# Designing a nanobody against a Spiroplasma HNH endonuclease

The starting design is a 112-residue nanobody that sits on an HNH endonuclease from Spiroplasma, using all three binding loops (CDR1, CDR2 and CDR3) and part of its framework. Every structure and outcome here is a model's prediction, plausible but untested by experiment.

Target sequence: MAKFNNGVIDFDKEDIEAAWENAPHLVNKEKEEYRMCYICKFHMLKENFDKDKLSTYGWIVDLINLKKLDLDHKNFIAIHPWCMEYKKGLDNRSLLKKVKAQLWAFNDSKE

Starting nanobody: EVQLVESGGGLVQAGGSLRLSCVASGIILEYYLVAWYRQPPGNERDWVATILGDSIRYADSVKGRFTVSRDNAKNTLYLQMNSLEPEDTATYYCWDYYSNIWGQGTLVTVSS

This is the structural model for those sequences.
Amino acid sequence: MAKFNNGVIDFDKEDIEAAWENAPHLVNKEKEEYRMCYICKFHMLKENFDKDKLSTYGWIVDLINLKKLDLDHKNFIAIHPWCMEYKKGLDNRSLLKKVKAQLWAFNDSKE
Amino acid sequence: EVQLVESGGGLVQAGGSLRLSCVASGIILEYYLVAWYRQPPGNERDWVATILGDSIRYADSVKGRFTVSRDNAKNTLYLQMNSLEPEDTATYYCWDYYSNIWGQGTLVTVSS
Repeated sequence: MAKFNNGVIDFDKEDIEAAWENAPHLVNKEKEEYRMCYICKFHMLKENFDKDKLSTYGWIVDLINLKKLDLDHKNFIAIHPWCMEYKKGLDNRSLLKKVKAQLWAFNDSKE
Repeated sequence: EVQLVESGGGLVQAGGSLRLSCVASGIILEYYLVAWYRQPPGNERDWVATILGDSIRYADSVKGRFTVSRDNAKNTLYLQMNSLEPEDTATYYCWDYYSNIWGQGTLVTVSS
């Protein structure tokens, strides 16, 4: 269970897993290895938790609704570390729901 | 790159007030978990307060005396310190959780 200790959020293994499980799927990839960052719509690799180099497609745990410090698993989300700066608002629950209502496919033929 | 610069420290009498500033670049403070910490002379850094979005949390030792605020247009975090005690003497740092970047600190000395 996530805890706010000495100024930080301490995520345990189940919290980290919940953040991953809440991330949107890519229909043409294994959901246990790939998820999509809901901010930029590019993939993340499960194995690269806490990797901050762009080439790793790594991810961190973030909160979906920032208006309150809500430490429920449903408020956790995996995102790219570098996508933090592209967030547009404090409450992204509606955005995430809208993104998850669409079907997304990984396309590695570009660039 | 993330950069945090603290200012506003100085010498103040017990019971007095100071306001510290932390100017950020490379992050948008509104969307980041950012905190004030302090390091008393010869001691470890202690947590003071944390802000994320509209949520603010304080250490018990400063509740009711210290207030955190943020100016989103200036990308600046403030720490208003009232009713200062000699035990508040420390170097005060702001810190970004996600990047693990610290500012260089600003010294506050509270004399009795």

Numbering runs sequentially along each chain, without an antibody scheme, and residues are the binder's unless marked as the target's. CDR1 lies against target Met84 and the loop from Lys87 to Leu90. CDR2 meets the target's Leu66 to Leu69 loop, framework Trp47 covers target Phe4, and CDR3 rests on strands carrying target Val8 and Ile60. Each round alters the parent, the best design so far.

1. What do p.Asp54Glu and p.Arg57Phe in CDR2 do alongside p.Ser99Arg in CDR3? The design scores far above the start and becomes the parent. Where Asp54 only grazed the surface, Glu54 makes a backbone-to-backbone hydrogen bond with target Leu66 and rests against target Lys67 and Leu90. Phe57 keeps arginine's neighbours, target Phe4 and Leu69, which plausibly prefer a nonpolar ring. Arg99 makes little contact, though Tyr32 and the Ile28 backbone gain hydrogen bonds to target Glu85. No single replacement can take the credit.

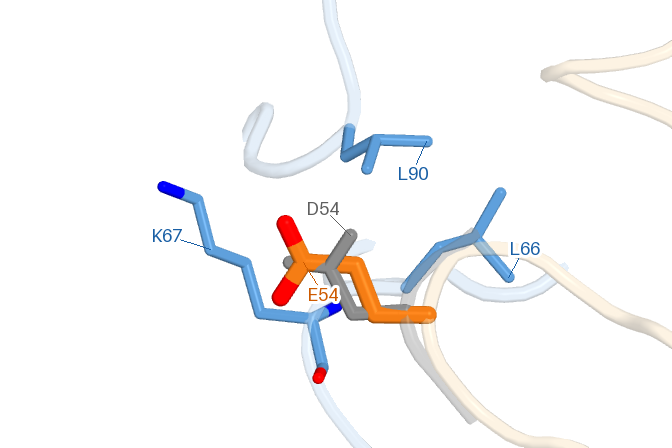
Here p.Asp54Glu appears beside target Leu66, Lys67 and Leu90, with the old side chain gray, the new orange and the target blue. Here and below, any dashes link polar atoms that lie close in one sampled model; the text follows the consensus of the predictions, so the two can differ.

2. How do p.Ile28Phe and p.Leu33Phe in CDR1 fare with p.Tyr98Phe in CDR3? Together they score far below the parent. Phe33 reaches more of the target, but position 28 loses its backbone bond to target Glu85, and Phe98 leaves target Ile60. Tyr31 also loses target Lys87 and Leu90, suggesting that the added bulk displaces CDR1.

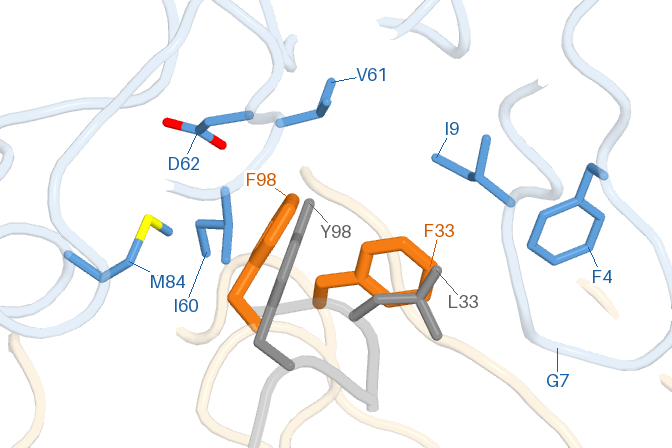
The replacements p.Tyr98Phe and p.Leu33Phe are shown near target Phe4, Ile9, Ile60 and Met84.

3. What follows from p.Tyr32His in CDR1 and p.Glu54Leu in CDR2? This pair scores above the parent and is carried forward. His32 keeps tyrosine's contacts with target Met84 and Glu85, and Leu54 keeps those of glutamate, so that position appears not to need a charge. Elsewhere, Arg99 gains a salt bridge to target Glu85, which may contribute.

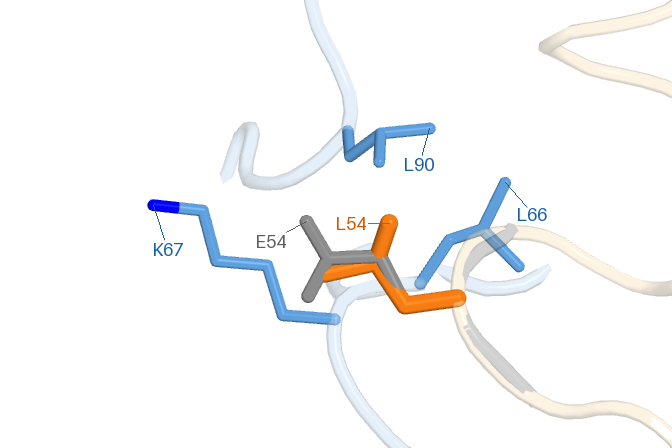
Target Leu66, Lys67 and Leu90 surround p.Glu54Leu.

4. What if CDR1 takes p.Tyr31Asn and p.Val34Thr, and CDR2 takes p.Phe57Glu? The result scores far below the parent. Tyr31 lay along target Lys87, Gly89 and Leu90, whereas the shorter Asn31 reaches only target Met84. Glu57 loses target Leu69 and puts a charge beside target Phe4, probably a poor match. Position 34 has no lasting contact either way.

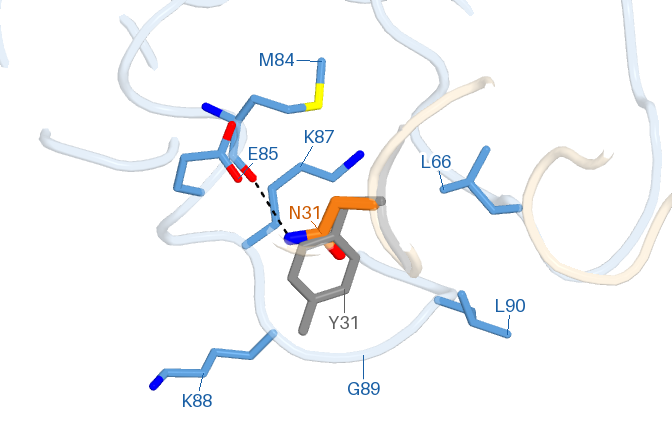
This view shows p.Tyr31Asn with target Met84, Lys87, Gly89 and Leu90.

5. Where do p.Glu30Tyr and p.Tyr31Arg in CDR1, plus p.Phe57Trp, leave the design? It lands far below the parent. Tyr30 and Trp57 keep their predecessors' partners, but Arg31 gives up target Gly89 and Leu90, and its charge may suit this lysine-bearing loop poorly. Hydrogen bonds from Ser55 and Tyr97 to the target backbone also disappear.

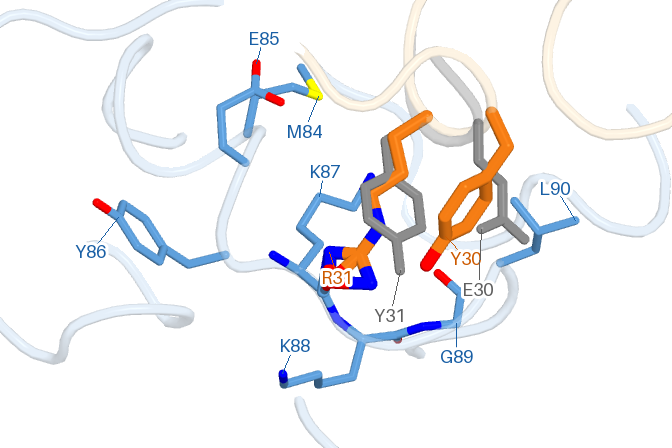
Both p.Tyr31Arg and p.Glu30Tyr are drawn beside target Met84 through Leu90.

6. How does p.Glu30Tyr do with p.Leu52Tyr and p.Gly53Leu in CDR2? The combination scores far below the parent. Tyr30 stays on target Leu90, while Tyr52 trades target Leu66 for target Ile9, Leu63 and Leu69. Leu53 now meets target Leu66, but Leu54 loses its backbone bond there. Larger side chains, including one replacing a flexible glycine, may distort the loop.

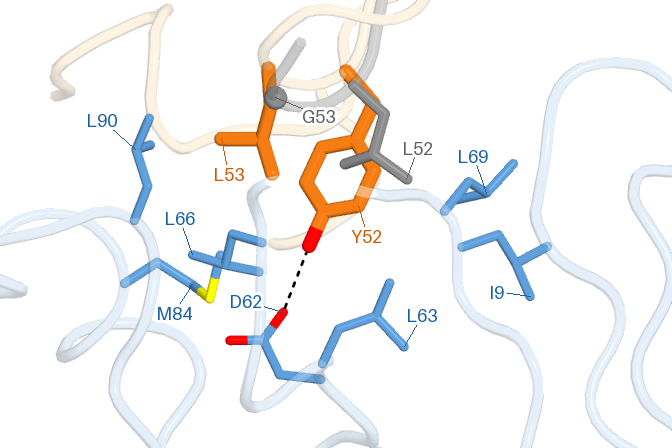
Target Ile9, Leu63, Leu66 and Leu69 appear with p.Leu52Tyr and p.Gly53Leu.

7. What comes of p.Tyr97Trp and p.Asn100Gly in CDR3? They score about level with the parent, which is retained. Trp97 lacks tyrosine's hydrogen bond to the backbone of target Ile9, but spreads from target Val8 onto Ile9 and Phe11. Broader nonpolar contact may offset the lost bond. Neither residue at position 100 engages the target steadily.

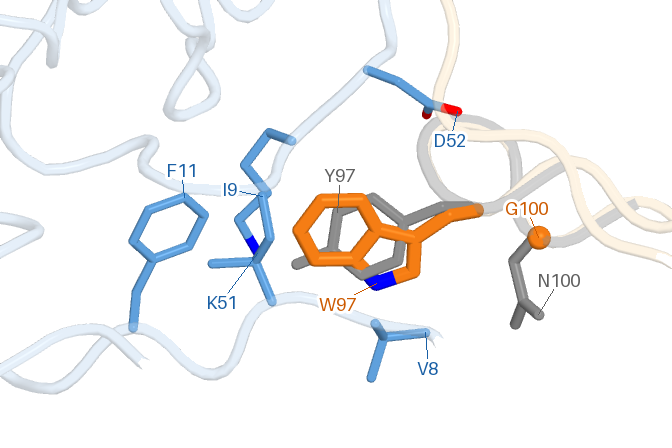
The replacements p.Tyr97Trp and p.Asn100Gly are shown with target Val8, Ile9 and Phe11.

8. What is the effect of p.Tyr31Asp in CDR1 with p.Ser55Tyr in CDR2? The score falls far below the parent's. Short, charged Asp31 only brushes the surface that tyrosine covered, and Ile27 and Ile28 come away from target Glu85. Tyr55 keeps serine's bond to the backbone of target Leu69 and adds contact with target Lys68, so CDR1 is the likelier source of the drop.

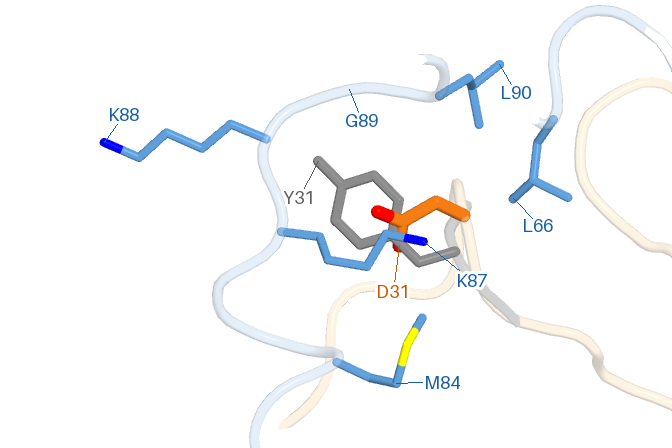
Here p.Tyr31Asp is seen beside target Met84, Lys87, Gly89 and Leu90.

9. What happens with p.Ile28Lys and p.His32Gly in CDR1, together with p.Gly53Trp? This design scores far below the parent, and the model cannot place it reliably. In the parent, Ile28 and His32 hold target Glu85, while Gly53 skims target Leu66 and Leu90. Removing histidine or crowding position 53 could be responsible, but there are no trustworthy new contacts to tell.

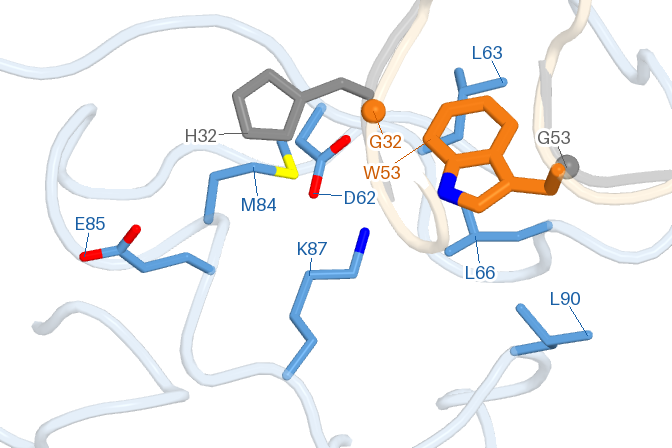
Target Leu66, Met84, Glu85 and Leu90 are drawn with p.Gly53Trp and p.His32Gly.

10. How do p.Ile27Asn and p.His32Arg in CDR1 combine with p.Tyr98Leu in CDR3? They put the design far below the parent. Positions 27 and 32 both lose target Glu85, and the Ile28 backbone bond goes too. Leu98 keeps target Ile60 but no longer spans to target Met84. Together these changes probably loosen the hold on the target's helix.

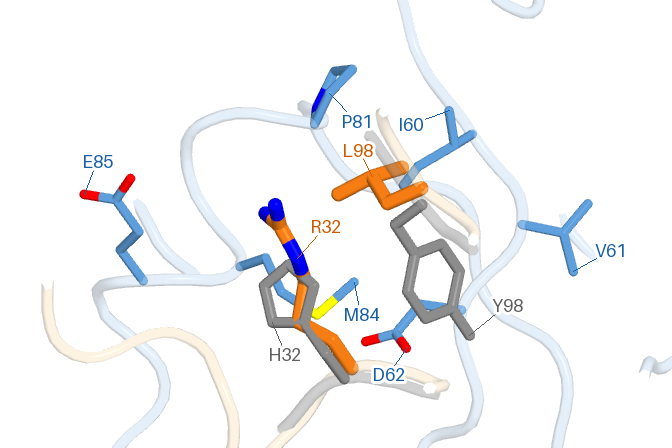
This view shows p.Tyr98Leu and p.His32Arg near target Ile60, Met84 and Glu85.

11. What about p.Leu54Asp in CDR2 with p.Tyr98Trp and p.Arg99Leu in CDR3? The trio scores far below the parent. Trp98 adds a hydrogen bond to the backbone of target Val61, but uncharged Leu99 cannot keep the salt bridge to target Glu85, which Ile27 and Ile28 also release. Asp54 loses the backbone bond to target Leu66, sitting as loosely as it did at the start.

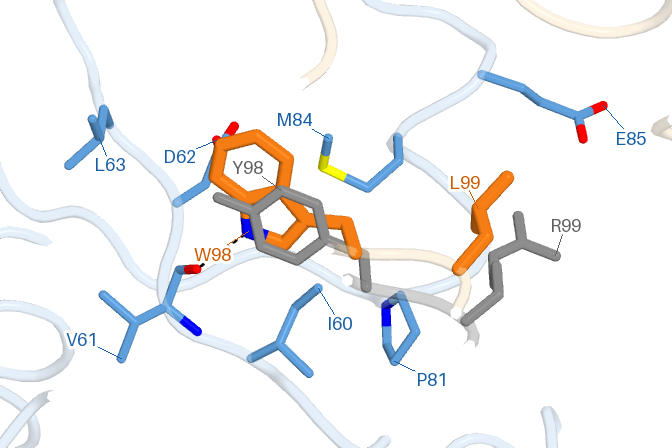
Both p.Tyr98Trp and p.Arg99Leu appear with target Ile60, Val61, Pro81 and Glu85.

12. How does the design respond to p.Tyr31Asn and p.Leu33Thr, both in CDR1? It scores below the parent. Asn31 again bonds to the backbone of target Met84 while abandoning the adjoining loop. The smaller, more polar Thr33 loses target Ile9, although Leu52 picks that residue up. Lost nonpolar contact at either position could explain the decline.

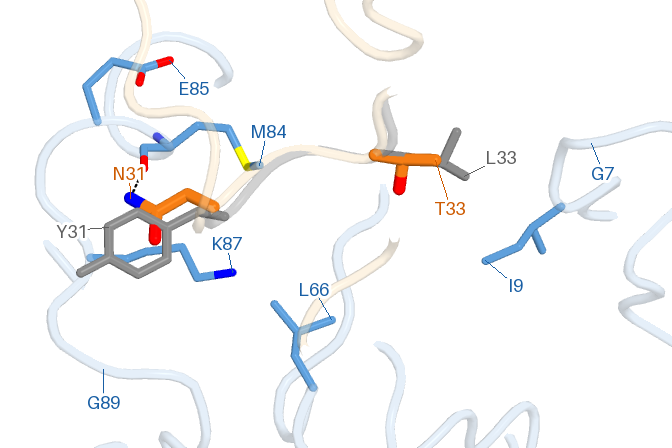
Target Ile9, Met84, Lys87 and Gly89 are shown around p.Tyr31Asn and p.Leu33Thr.

13. What do p.Ile28Arg and p.Glu30Val in CDR1 bring with p.Thr50Gln in CDR2? The outcome is a score far below the parent's, with no dependable placement on the target. Thr50 had nestled against target Phe4 and bonded to the backbone of target Gly7. Glutamine may be too long for that spot, but the cause remains unresolved.

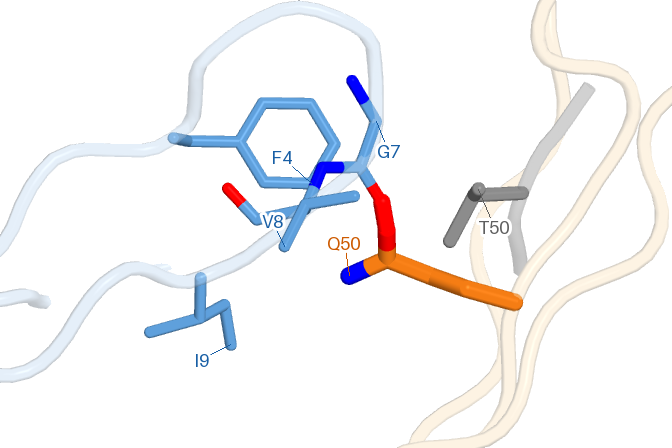
Here p.Thr50Gln is drawn beside target Phe4, Gly7, Val8 and Ile9.

14. Where do the CDR1 neighbours p.Tyr31Leu and p.His32Arg take the design? They take it below the parent. Leu31 still lies along the target loop, without tyrosine's hydrogen bonds. Arg32 forms a salt bridge with target Glu85, yet both positions lose target Met84, and Leu33 and Tyr97 lose target Ile9. The new charge pair apparently cannot compensate.

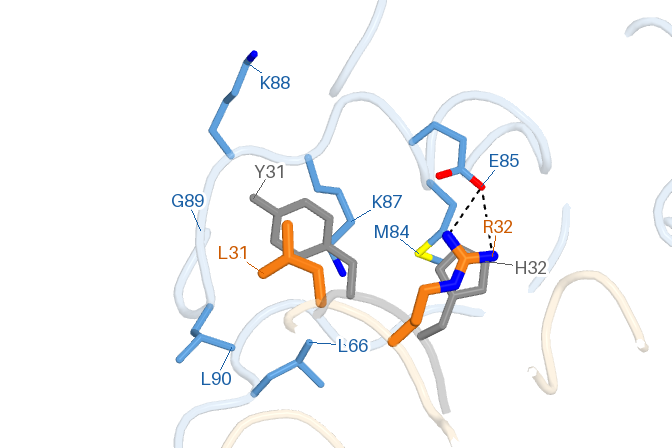
The replacements p.Tyr31Leu and p.His32Arg appear near target Met84, Glu85, Lys87 and Leu90.

15. What results from p.Tyr31Phe in CDR1 and p.Asn100Asp in CDR3? The design roughly ties with the parent, which stays. Phe31 loses tyrosine's hydrogen bonds and its contact with target Met84, but still covers target Lys87, Gly89 and Leu90. Since position 100 remains disengaged, this suggests that the ring matters more than the hydroxyl.

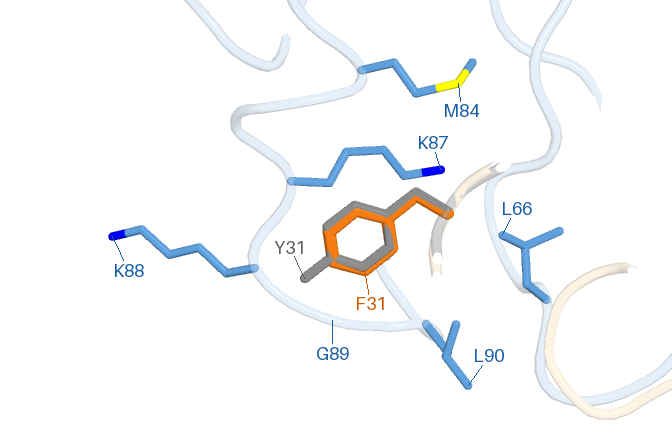
Target Met84, Lys87, Gly89 and Leu90 are drawn around p.Tyr31Phe.

16. How do p.Gly26Arg in CDR1 and p.Leu52Val in CDR2 fare? They score about even with the parent and are not kept. Arg26, like glycine, only skirts target Glu85. Val52 contacts target Leu69 instead of Leu66, seemingly an even exchange of nonpolar partners.

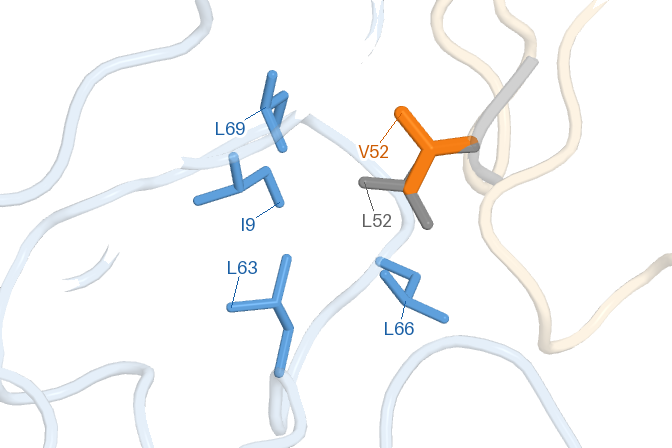
This view shows p.Leu52Val among target Ile9, Leu63, Leu66 and Leu69.

The best design overall comes from round 3. It carries p.Tyr32His, p.Asp54Leu, p.Arg57Phe and p.Ser99Arg, scores far above the start, and has a confidently predicted interface.

Final nanobody: EVQLVESGGGLVQAGGSLRLSCVASGIILEYHLVAWYRQPPGNERDWVATILGLSIFYADSVKGRFTVSRDNAKNTLYLQMNSLEPEDTATYYCWDYYRNIWGQGTLVTVSS

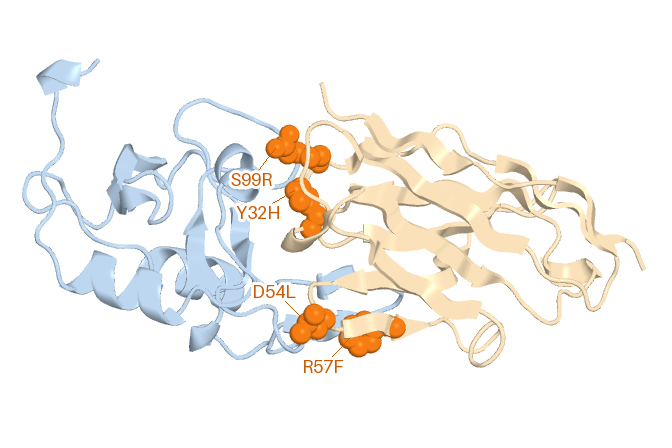
The whole final complex has the target pale blue, the binder pale orange and side chains that differ from the start as orange spheres.

Around the target's helix and the loop after it, the predictions favor an aromatic ring at position 31, a Tyr98 that spans target Ile60 and Met84, and the grouping of Ile27, Ile28, His32 and positively charged Arg99 around target Glu85. In CDR2 they favor compact Thr50 and Gly53, a modest nonpolar residue at 52, Leu54 with its backbone bond, and Phe57 against target Phe4 and Leu69. Leu33 and an aromatic residue at 97 suit the strand carrying target Val8 and Ile9. Positions 26 and 100 appear tolerant.

Because replacements always came in groups, these preferences are inferences. On that footing, the predictions argue against short polar or charged residues at 31, aspartate at 54, bulk at 53, and any combination that pulls the binder away from target Glu85.